Target, a pyruvate/ketoisovalerate oxidoreductase catalytic domain-containing protein from a Nitrospirota bacterium: MYEELIIAGFGGQGIIFAGKLLAHAGLKEGKEVVYFPSYGAEMRGGTANCTVIVSDSPIASPVVANPQNALMMSHPSYLKFLPRIKAKGKALINSSLVKEELFREDIEIIKIPANEIAERIGSSRIANMVALGAWVKKQG

Starting design, a 67-residue minibinder: VDELEEELIELIRLLRRGGSPTAVAVADAFEAILRQIEEDGDDSISREELREIIDAFKTVIRYLERN

Predicted starting complex, target first:
């Protein structure tokens, strides 16, 4: 078993915690795990991403150029990562902030209005966790 | 019984109802994180932040079940 996920969007603790949660879940299953958080060069409100790899065998590199799965919370992250997703991969798109202008017919696309749902709860800063929950629910 | 623990228990049931190994592993991770905060005073996440995250998961799961 080998699974790759990139979570990308606006900066903040939500993306980092999402990565930590998934890494912890993989470790609880006894898997090899890579957790590699990153912030964009423009930290003043810029983008952040987190790469999580879970594998039955040792992981040679934390860098994932072509992820199997991507959660794209912002329009810039959508433009950057949608083309990189592997064929037959999965994408979650935050429809609150992303306007679809690229197409892929070879991947599964899930759209969630994460910011609208987060505002209903009373905290727009947790939209990343709303998206993570949707992705977790959709996994089989 | 702590209110946060009650919310976590409910989230765990929602996640396990689907039967997915990923959902169960995530539920177990949430439980482990809460235990660490209570036992060690781990400040990587506050109880308020954890409650908001649990609410986010519960809300989106219910959203998906109705759509």
């Amino acid at each position: 078993m080998y699974e790759e996920l990139i979570i990308a969007g606006f900066g903040g603790q939500g993306i980092i915690f999402a990565g930590k949660l998934l890494a912890h879940a993989g470790l609880k299953e006894g898997k090899e795990v890579v957790y590699f958080p990153s912030y964009g060069a423009e930290m003043r409100g810029g983008t952040a991403n987190c790469t999580v790899i879970v594998s039955d065998s040792p992981i040679a590199s934390p860098v994932v150029a072509n992820p199997q799965n991507a959660l794209m919370m912002s329009h810039p992250s959508y433009l950057k990562f949608l083309p990189r997703i592997k064929a037959k991969g999965k994408a979650l798109i935050n429809s609150s902030l992303v306007k679809e202008e690229l197409f892929r017919e070879d991947i599964e696309i899930i759209k969630i209005p994460a910011n609208e749902i987060a505002e209903r709860i009373g905290s727009s800063r947790i939209a990343n966790m709303v998206a993570l929950g949707a992705w977790v629910k959709k996994q089989g | 019984v702590d209110e946060l623990e009650e919310e976590l228990i409910e989230l765990i049931r929602l996640l396990r109802r689907g039967g997915s190994p990923t959902a169960v592993a995530v539920a177990d991770a949430f439980e482990a994180i809460l235990r660490q905060i209570e036992e060690d005073g781990d400040d990587s996440i506050s109880r308020e932040e954890l409650r908001e995250i649990i609410d986010a998961f519960k809300t989106v799961i219910r959203y998906l079940e109705r759509n």

The site was a largely hydrophobic, helical face of the target, including F17, L21, I126, M129, L132 and V136, with the small G133 and A134 among them and K137 at one edge. The binder covered it mainly with its second and third helices. All structures and binding effects here were computed, and none was tested experimentally. Each mutant was compared with the working design, meaning the best one up to that point.

Let's talk about V26->F. It was predicted to hurt binding. The valine, in binder helix 2, had rested against target L21 and V136, and with phenylalanine the complex could not be placed reliably. The larger ring may have been hard to accommodate in this background, so valine stayed.

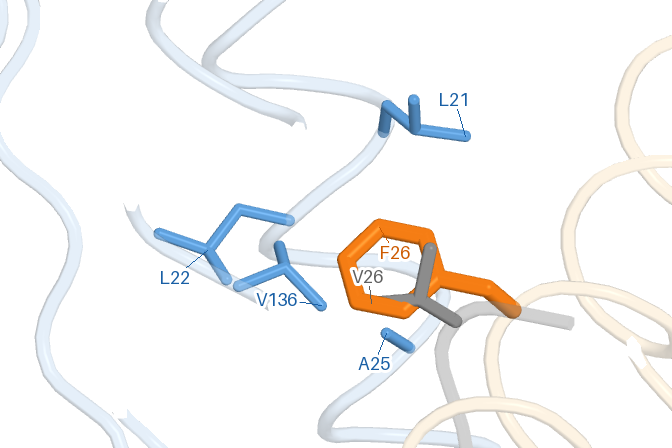
V26->F near target L21, L22, A25 and V136, with the old side chain in gray, the new one in orange and target residues in blue. Throughout, dashed lines are the polar contacts of just the one model drawn; the description keeps to bonds found in a majority of the models.

Taken alone, the G18->L variant was expected to bind less tightly than the working design, and it was dropped. This glycine in helix 1 had no consistent contact with the target, and the mutant's binding mode was uncertain. Glycine can adopt backbone angles that leucine disfavors, so the cost may have been to the binder's own shape.

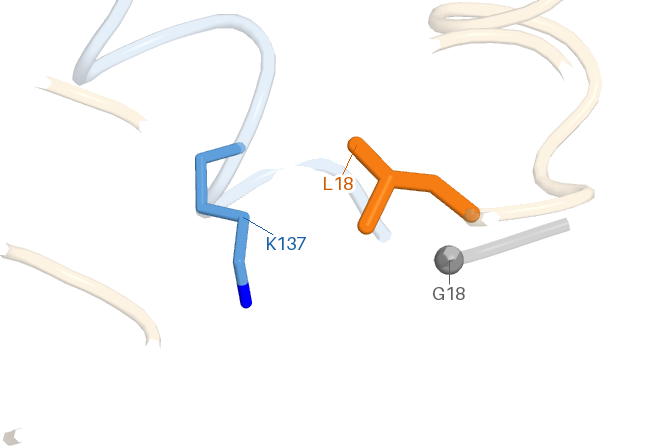
G18->L, shown with target K137.

The binder was next changed by F30->I + F57->N. What followed in the prediction was severe impairment, and both mutations were discarded. F30 in helix 2 had covered target F17 and L21, while F57 in helix 3 had sat among target L21, M129, L132, G133 and V136. The mutant had no dependable placement. A small amide is a poor match for such greasy surroundings, but both rings went at once, so the blame could not be divided.

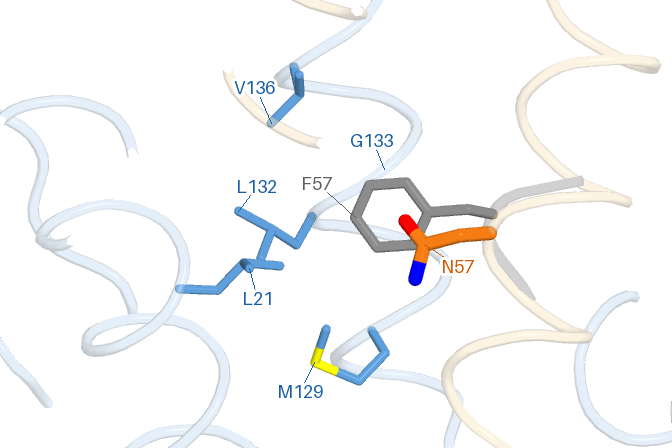
F57->N among target L21, M129, L132, G133 and V136.

Q36->R was worth a look, because it improved predicted binding. The glutamine in helix 2 had made no lasting contact with the target, and the arginine only grazed target H24. So light a touch did not really explain the gain. R36 became part of the working design.

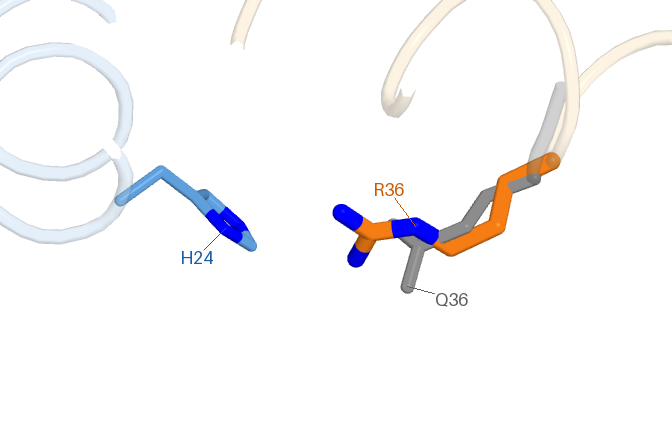
Q36->R beside target H24.

Once L14->Q was made, the modeled interaction was badly undermined and the binding mode became unclear. L14, in helix 1, had not been in steady contact with the target. It plausibly helped hold the binder's helices together, a job that suits a polar glutamine poorly. Leucine was retained.

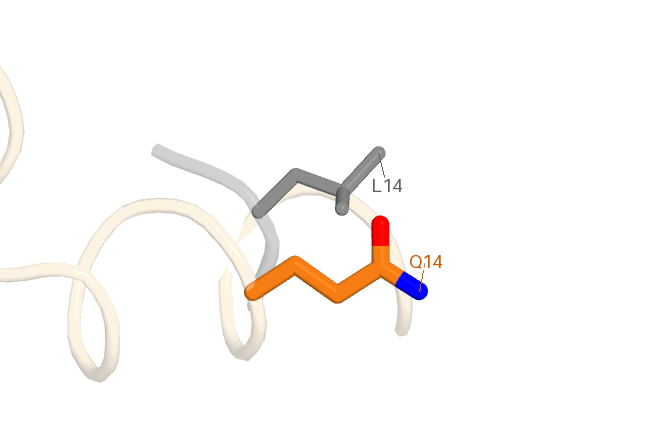
L14->Q laid onto the earlier design's pose, with no target residue near enough to draw.

When F57->Y was introduced, the complex was predicted to be far weaker, and the mutation was rejected. Phenylalanine had nestled against target L21, M129, L132, G133 and V136, whereas the tyrosine version found no convincing position on the target. The only addition was a hydroxyl, which suggested that this pocket had little spare room or no partner for a polar group.

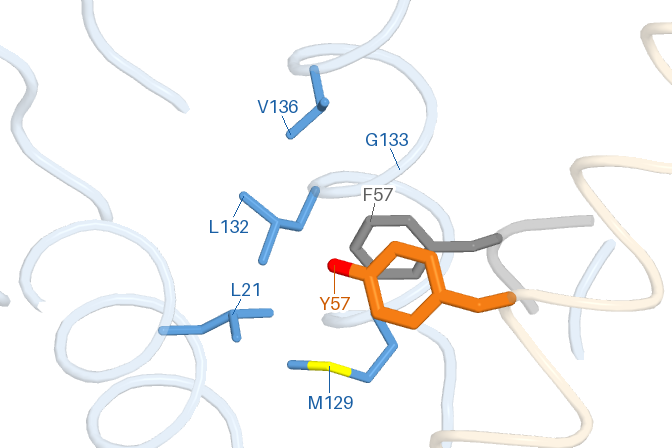
F57->Y among target L21, M129, L132, G133 and V136.

Let's talk about I33->L. It left predicted binding about where it was. Either isomer at this helix 2 position leaned on target F17. Elsewhere, binder V26 and F57 lost contact with target L21, and binder F30 with target F17, at no evident cost. With nothing gained, isoleucine stayed.

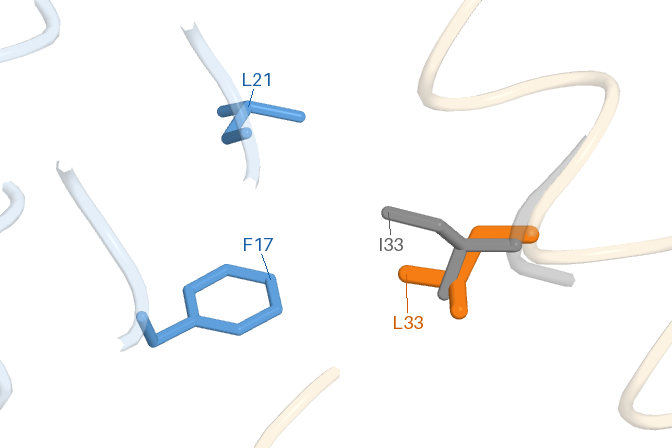
I33->L next to target F17 and L21.

Taken alone, the L15->I variant was expected to bind much less tightly than the working design. L15 in helix 1 had merely brushed target V136, yet the mutant could not be positioned with any certainty. Isoleucine branches close to the backbone, and that may have disturbed the fit between the binder's helices. It was not kept.

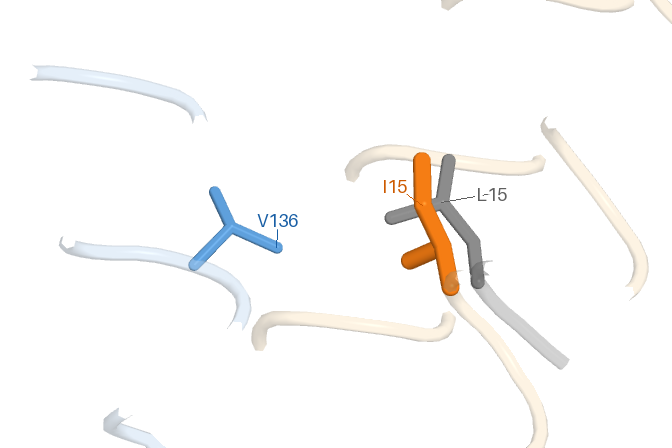
L15->I near target V136.

The binder was then changed by T22->H + F57->L. The predicted result was a large impairment, with no trustworthy arrangement of the complex, and neither was adopted. T22 in helix 2 had lain against target Q139. Leucine preserved the hydrophobic character of position 57 but may have underfilled the target pocket around M129 and L132. The bulkier histidine could also have been responsible.

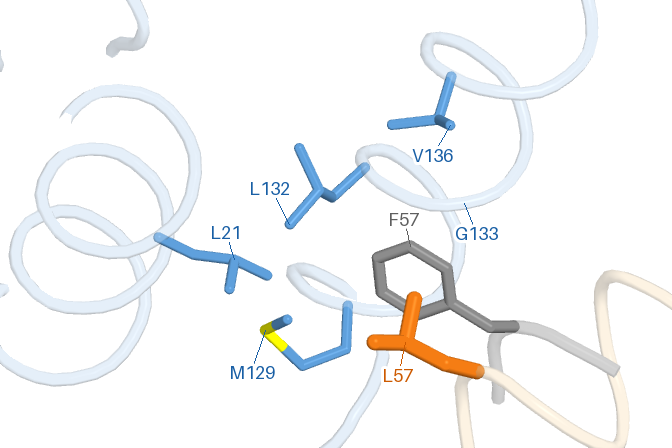
F57->L among target L21, M129, L132, G133 and V136.

L64->I was worth a look, because it hardly moved predicted binding. Late in helix 3, both side chains met target I112, A134, K137 and K138, although binder A25 slipped away from target A25. This patch, which includes the hydrocarbon stems of the lysines, seemed to accept either branching pattern. The working design kept leucine.

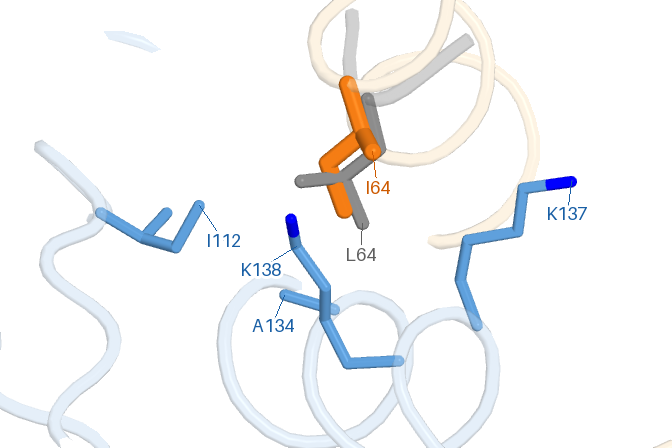
L64->I against target I112, A134, K137 and K138.

Once V26->F + E52->L was made, the modeled interaction was strengthened, and the pair was carried forward. F26 kept the valine's contacts with target L21 and V136 and reached target L22 and L132 too. In helix 3, L52 still met target I126, as the glutamate had, and added target S123. Binder T22 gained target W135 and V136, while binder F30 and I33 left target F17, and binder F57 left target L21.

V26->F had hurt on its own, so its effect apparently depended on context. A nonpolar residue beside target I126 may have helped the binder settle in a way that suited the ring. However, E52->L was never tried alone, and R36 had also arrived since the first attempt.

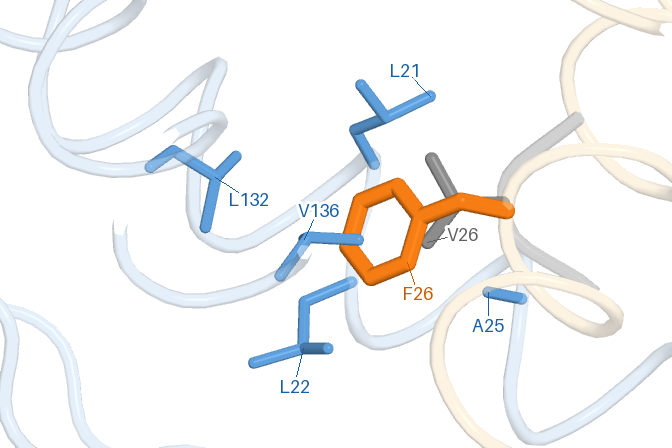
V26->F among target L21, L22, A25, L132 and V136.

When I53->V was introduced, the complex was predicted to be essentially no different. The shorter side chain in helix 3 held on to target M129 but no longer reached target F17, suggesting that this particular contact contributed little. Isoleucine remained.

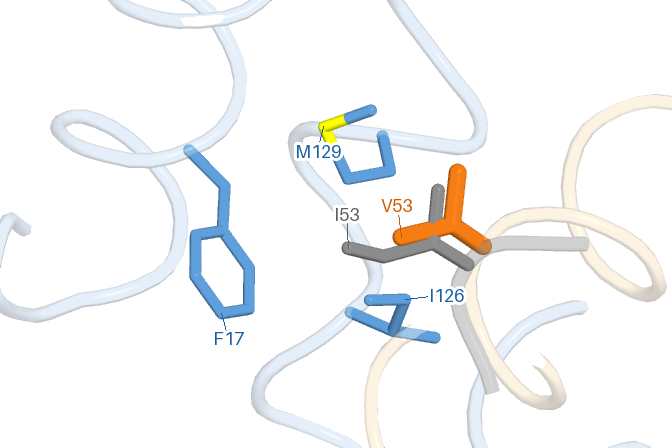
I53->V with target F17, I126 and M129.

Let's talk about F30->L + R36->N. It hurt predicted binding badly and was set aside. F30 had rested on target L21, whereas L30 had no stable contact with the target. Position 36 traded a glancing touch of target H24 for one of target K28, and binder D55 lost target I121. Losing the ring was a plausible cause, but the mutant also removed the arginine that had helped earlier.

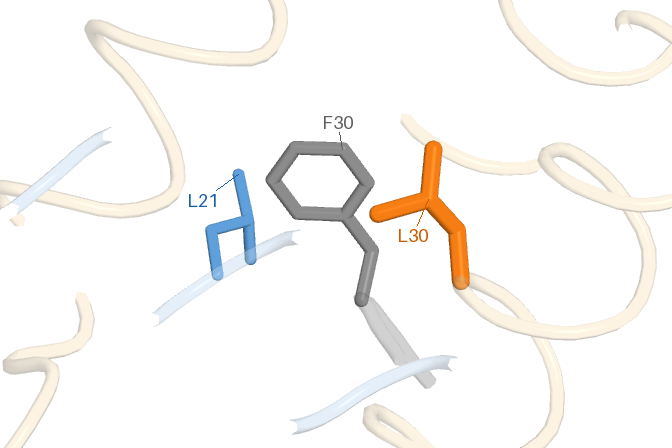
F30->L near target L21.

Taken alone, the E65->D variant was expected to bind about as tightly as the working design. Both acids formed a salt bridge from the end of helix 3 to target K137, whose flexible side chain could presumably adjust to the shorter partner. Glutamate was left in place.

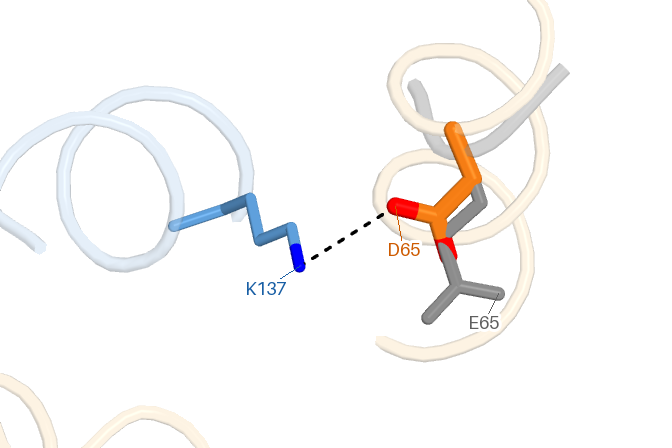
E65->D with target K137.

The binder was changed by A25->K + A32->Q, both in helix 2. What followed for predicted binding was no net effect. Binder A25 had just skimmed target A25 and E29, while the lysine reached target M1 and V54 and formed salt bridges with target E32 and D56. Q32 lay against target A25, where the alanine had lightly touched target H24 and K28.

Other contacts shifted as well. Binder I33 and I45 gained target H24 and binder E49 gained target F17, but binder F26 lost target L22, and binder I45 and I53 lost target F17. Those losses, or the cost of stripping water from charged groups, may have offset the new salt bridges. Both alanines stayed.

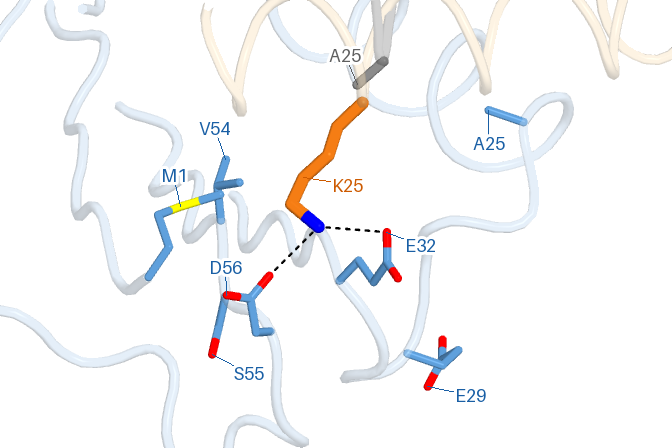
A25->K with target M1, A25, E29, E32, V54, S55 and D56.

D28->N was worth a look, because it improved binding in the model. The aspartate in helix 2 had only grazed target K28, whereas the asparagine hydrogen-bonded to target E29. An amide can donate a hydrogen bond to a carboxylate that aspartate would repel, which likely explained the gain. Binder F57 also regained target L21, while binder I45 lost target F17. N28 joined the working design.

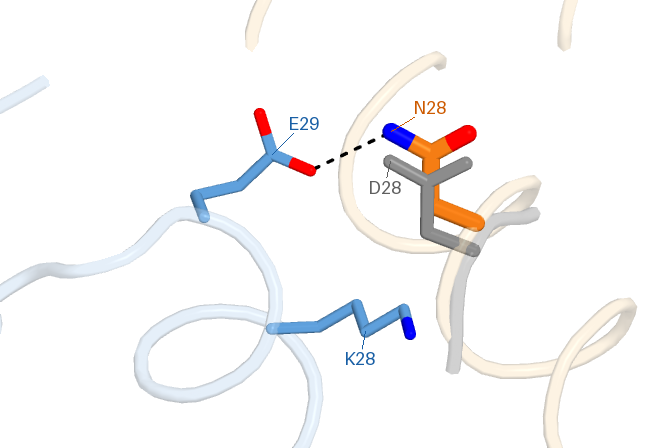
D28->N beside target K28 and E29.

Once I61->S + L64->F was made, the predicted interaction was undermined, so both were left out. I61 in helix 3 had lain along target K137, which the serine scarcely reached. F64 kept the leucine's partners and added target I110, but the salt bridge from binder E65 to target K137 disappeared. The lysine may have lost its support or been displaced by the ring, and this mutant could not distinguish the two.

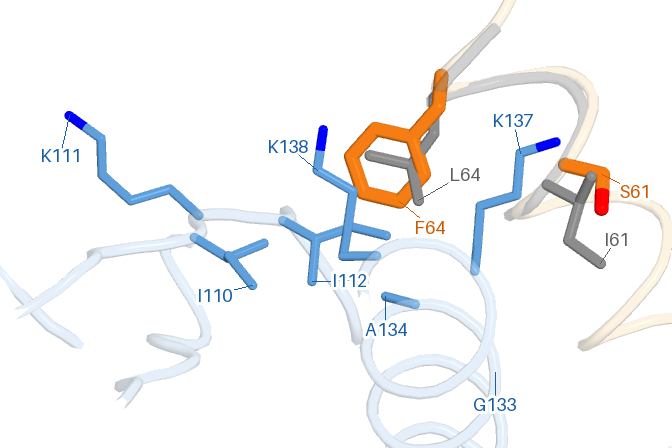
I61->S + L64->F with target I110, K111, I112, G133, A134, K137 and K138.

When E49->Q was introduced, the modeled complex was about as tight as before. The glutamate in helix 3 had no regular partner on the target, and glutamine made only fleeting contact with target F17. The charge here seemed to matter little, and the mutation was not taken up.

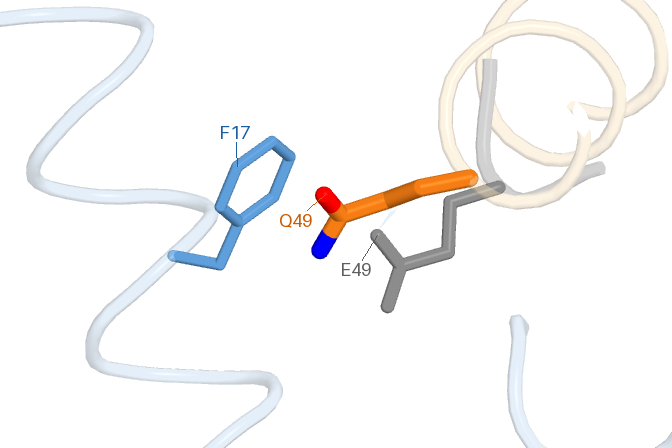
E49->Q near target F17.

Let's talk about T22->I + V60->A. It helped predicted binding, and both mutations were kept. T22 had contacted target W135, V136 and Q139. Isoleucine gave up Q139, held the others and added target M1, E3 and L22. In helix 3, A60 kept target V130, G133 and A134 but lost the valine's contact with target I112.

Nearby, binder S20 gained target Q139 and G140, and binder P21 gained target M1. Binder A29, T59 and L64 lost target A25, I121 and I112, respectively. Isoleucine plausibly suited its mostly nonpolar neighbors, and alanine may have let helix 3 sit closer, but neither was tested separately.

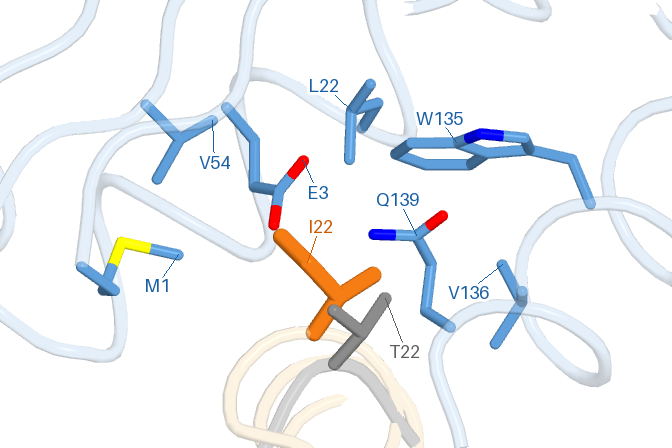
T22->I with target M1, E3, L22, V54, W135, V136 and Q139.

That mutant was the best overall, with a confidently modeled interface and far better predicted binding than the start. It carried T22->I + V26->F + D28->N + Q36->R + E52->L + V60->A.

Final design: VDELEEELIELIRLLRRGGSPIAVAFANAFEAILRRIEEDGDDSISREELRLIIDAFKTAIRYLERN

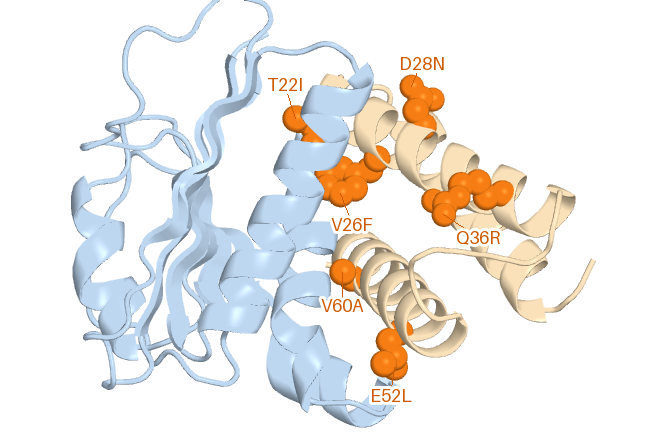
The whole final complex, with the target in pale blue, the binder in pale orange and side chains that differ from the start as orange spheres.

For this target, the predictions favored a hydrophobic center built around binder F57, facing target L21, L132 and G133. Every mutant that replaced it fared far worse, although only tyrosine was tried alone. Around it, they favored I22 against target W135 and V136, F26 against target L21 and L22, and L52 by target I126, with small alanines at 56 and 60 over target V130. I22 and A60 succeeded as a pair, as did F26 and L52, and F26 alone was unfavorable in the starting design.

At the rim, the predictions favored a neutral hydrogen-bond donor at binder 28 for target E29, and arginine at 36 for reasons the contacts left unclear. The best design also held target K137 with aliphatic residues at binder 61 and 64 and an acid at 65. Conservative swaps at binder 33, 49, 53, 64 and 65 were tolerated, and new salt bridges from position 25 came with no net gain. The changes to avoid were replacing F57, pairing serine at 61 with phenylalanine at 64, and disturbing binder L14, L15 or G18, which mattered despite little or no target contact. Keeping F30 also looked prudent, though it was only ever changed alongside another residue.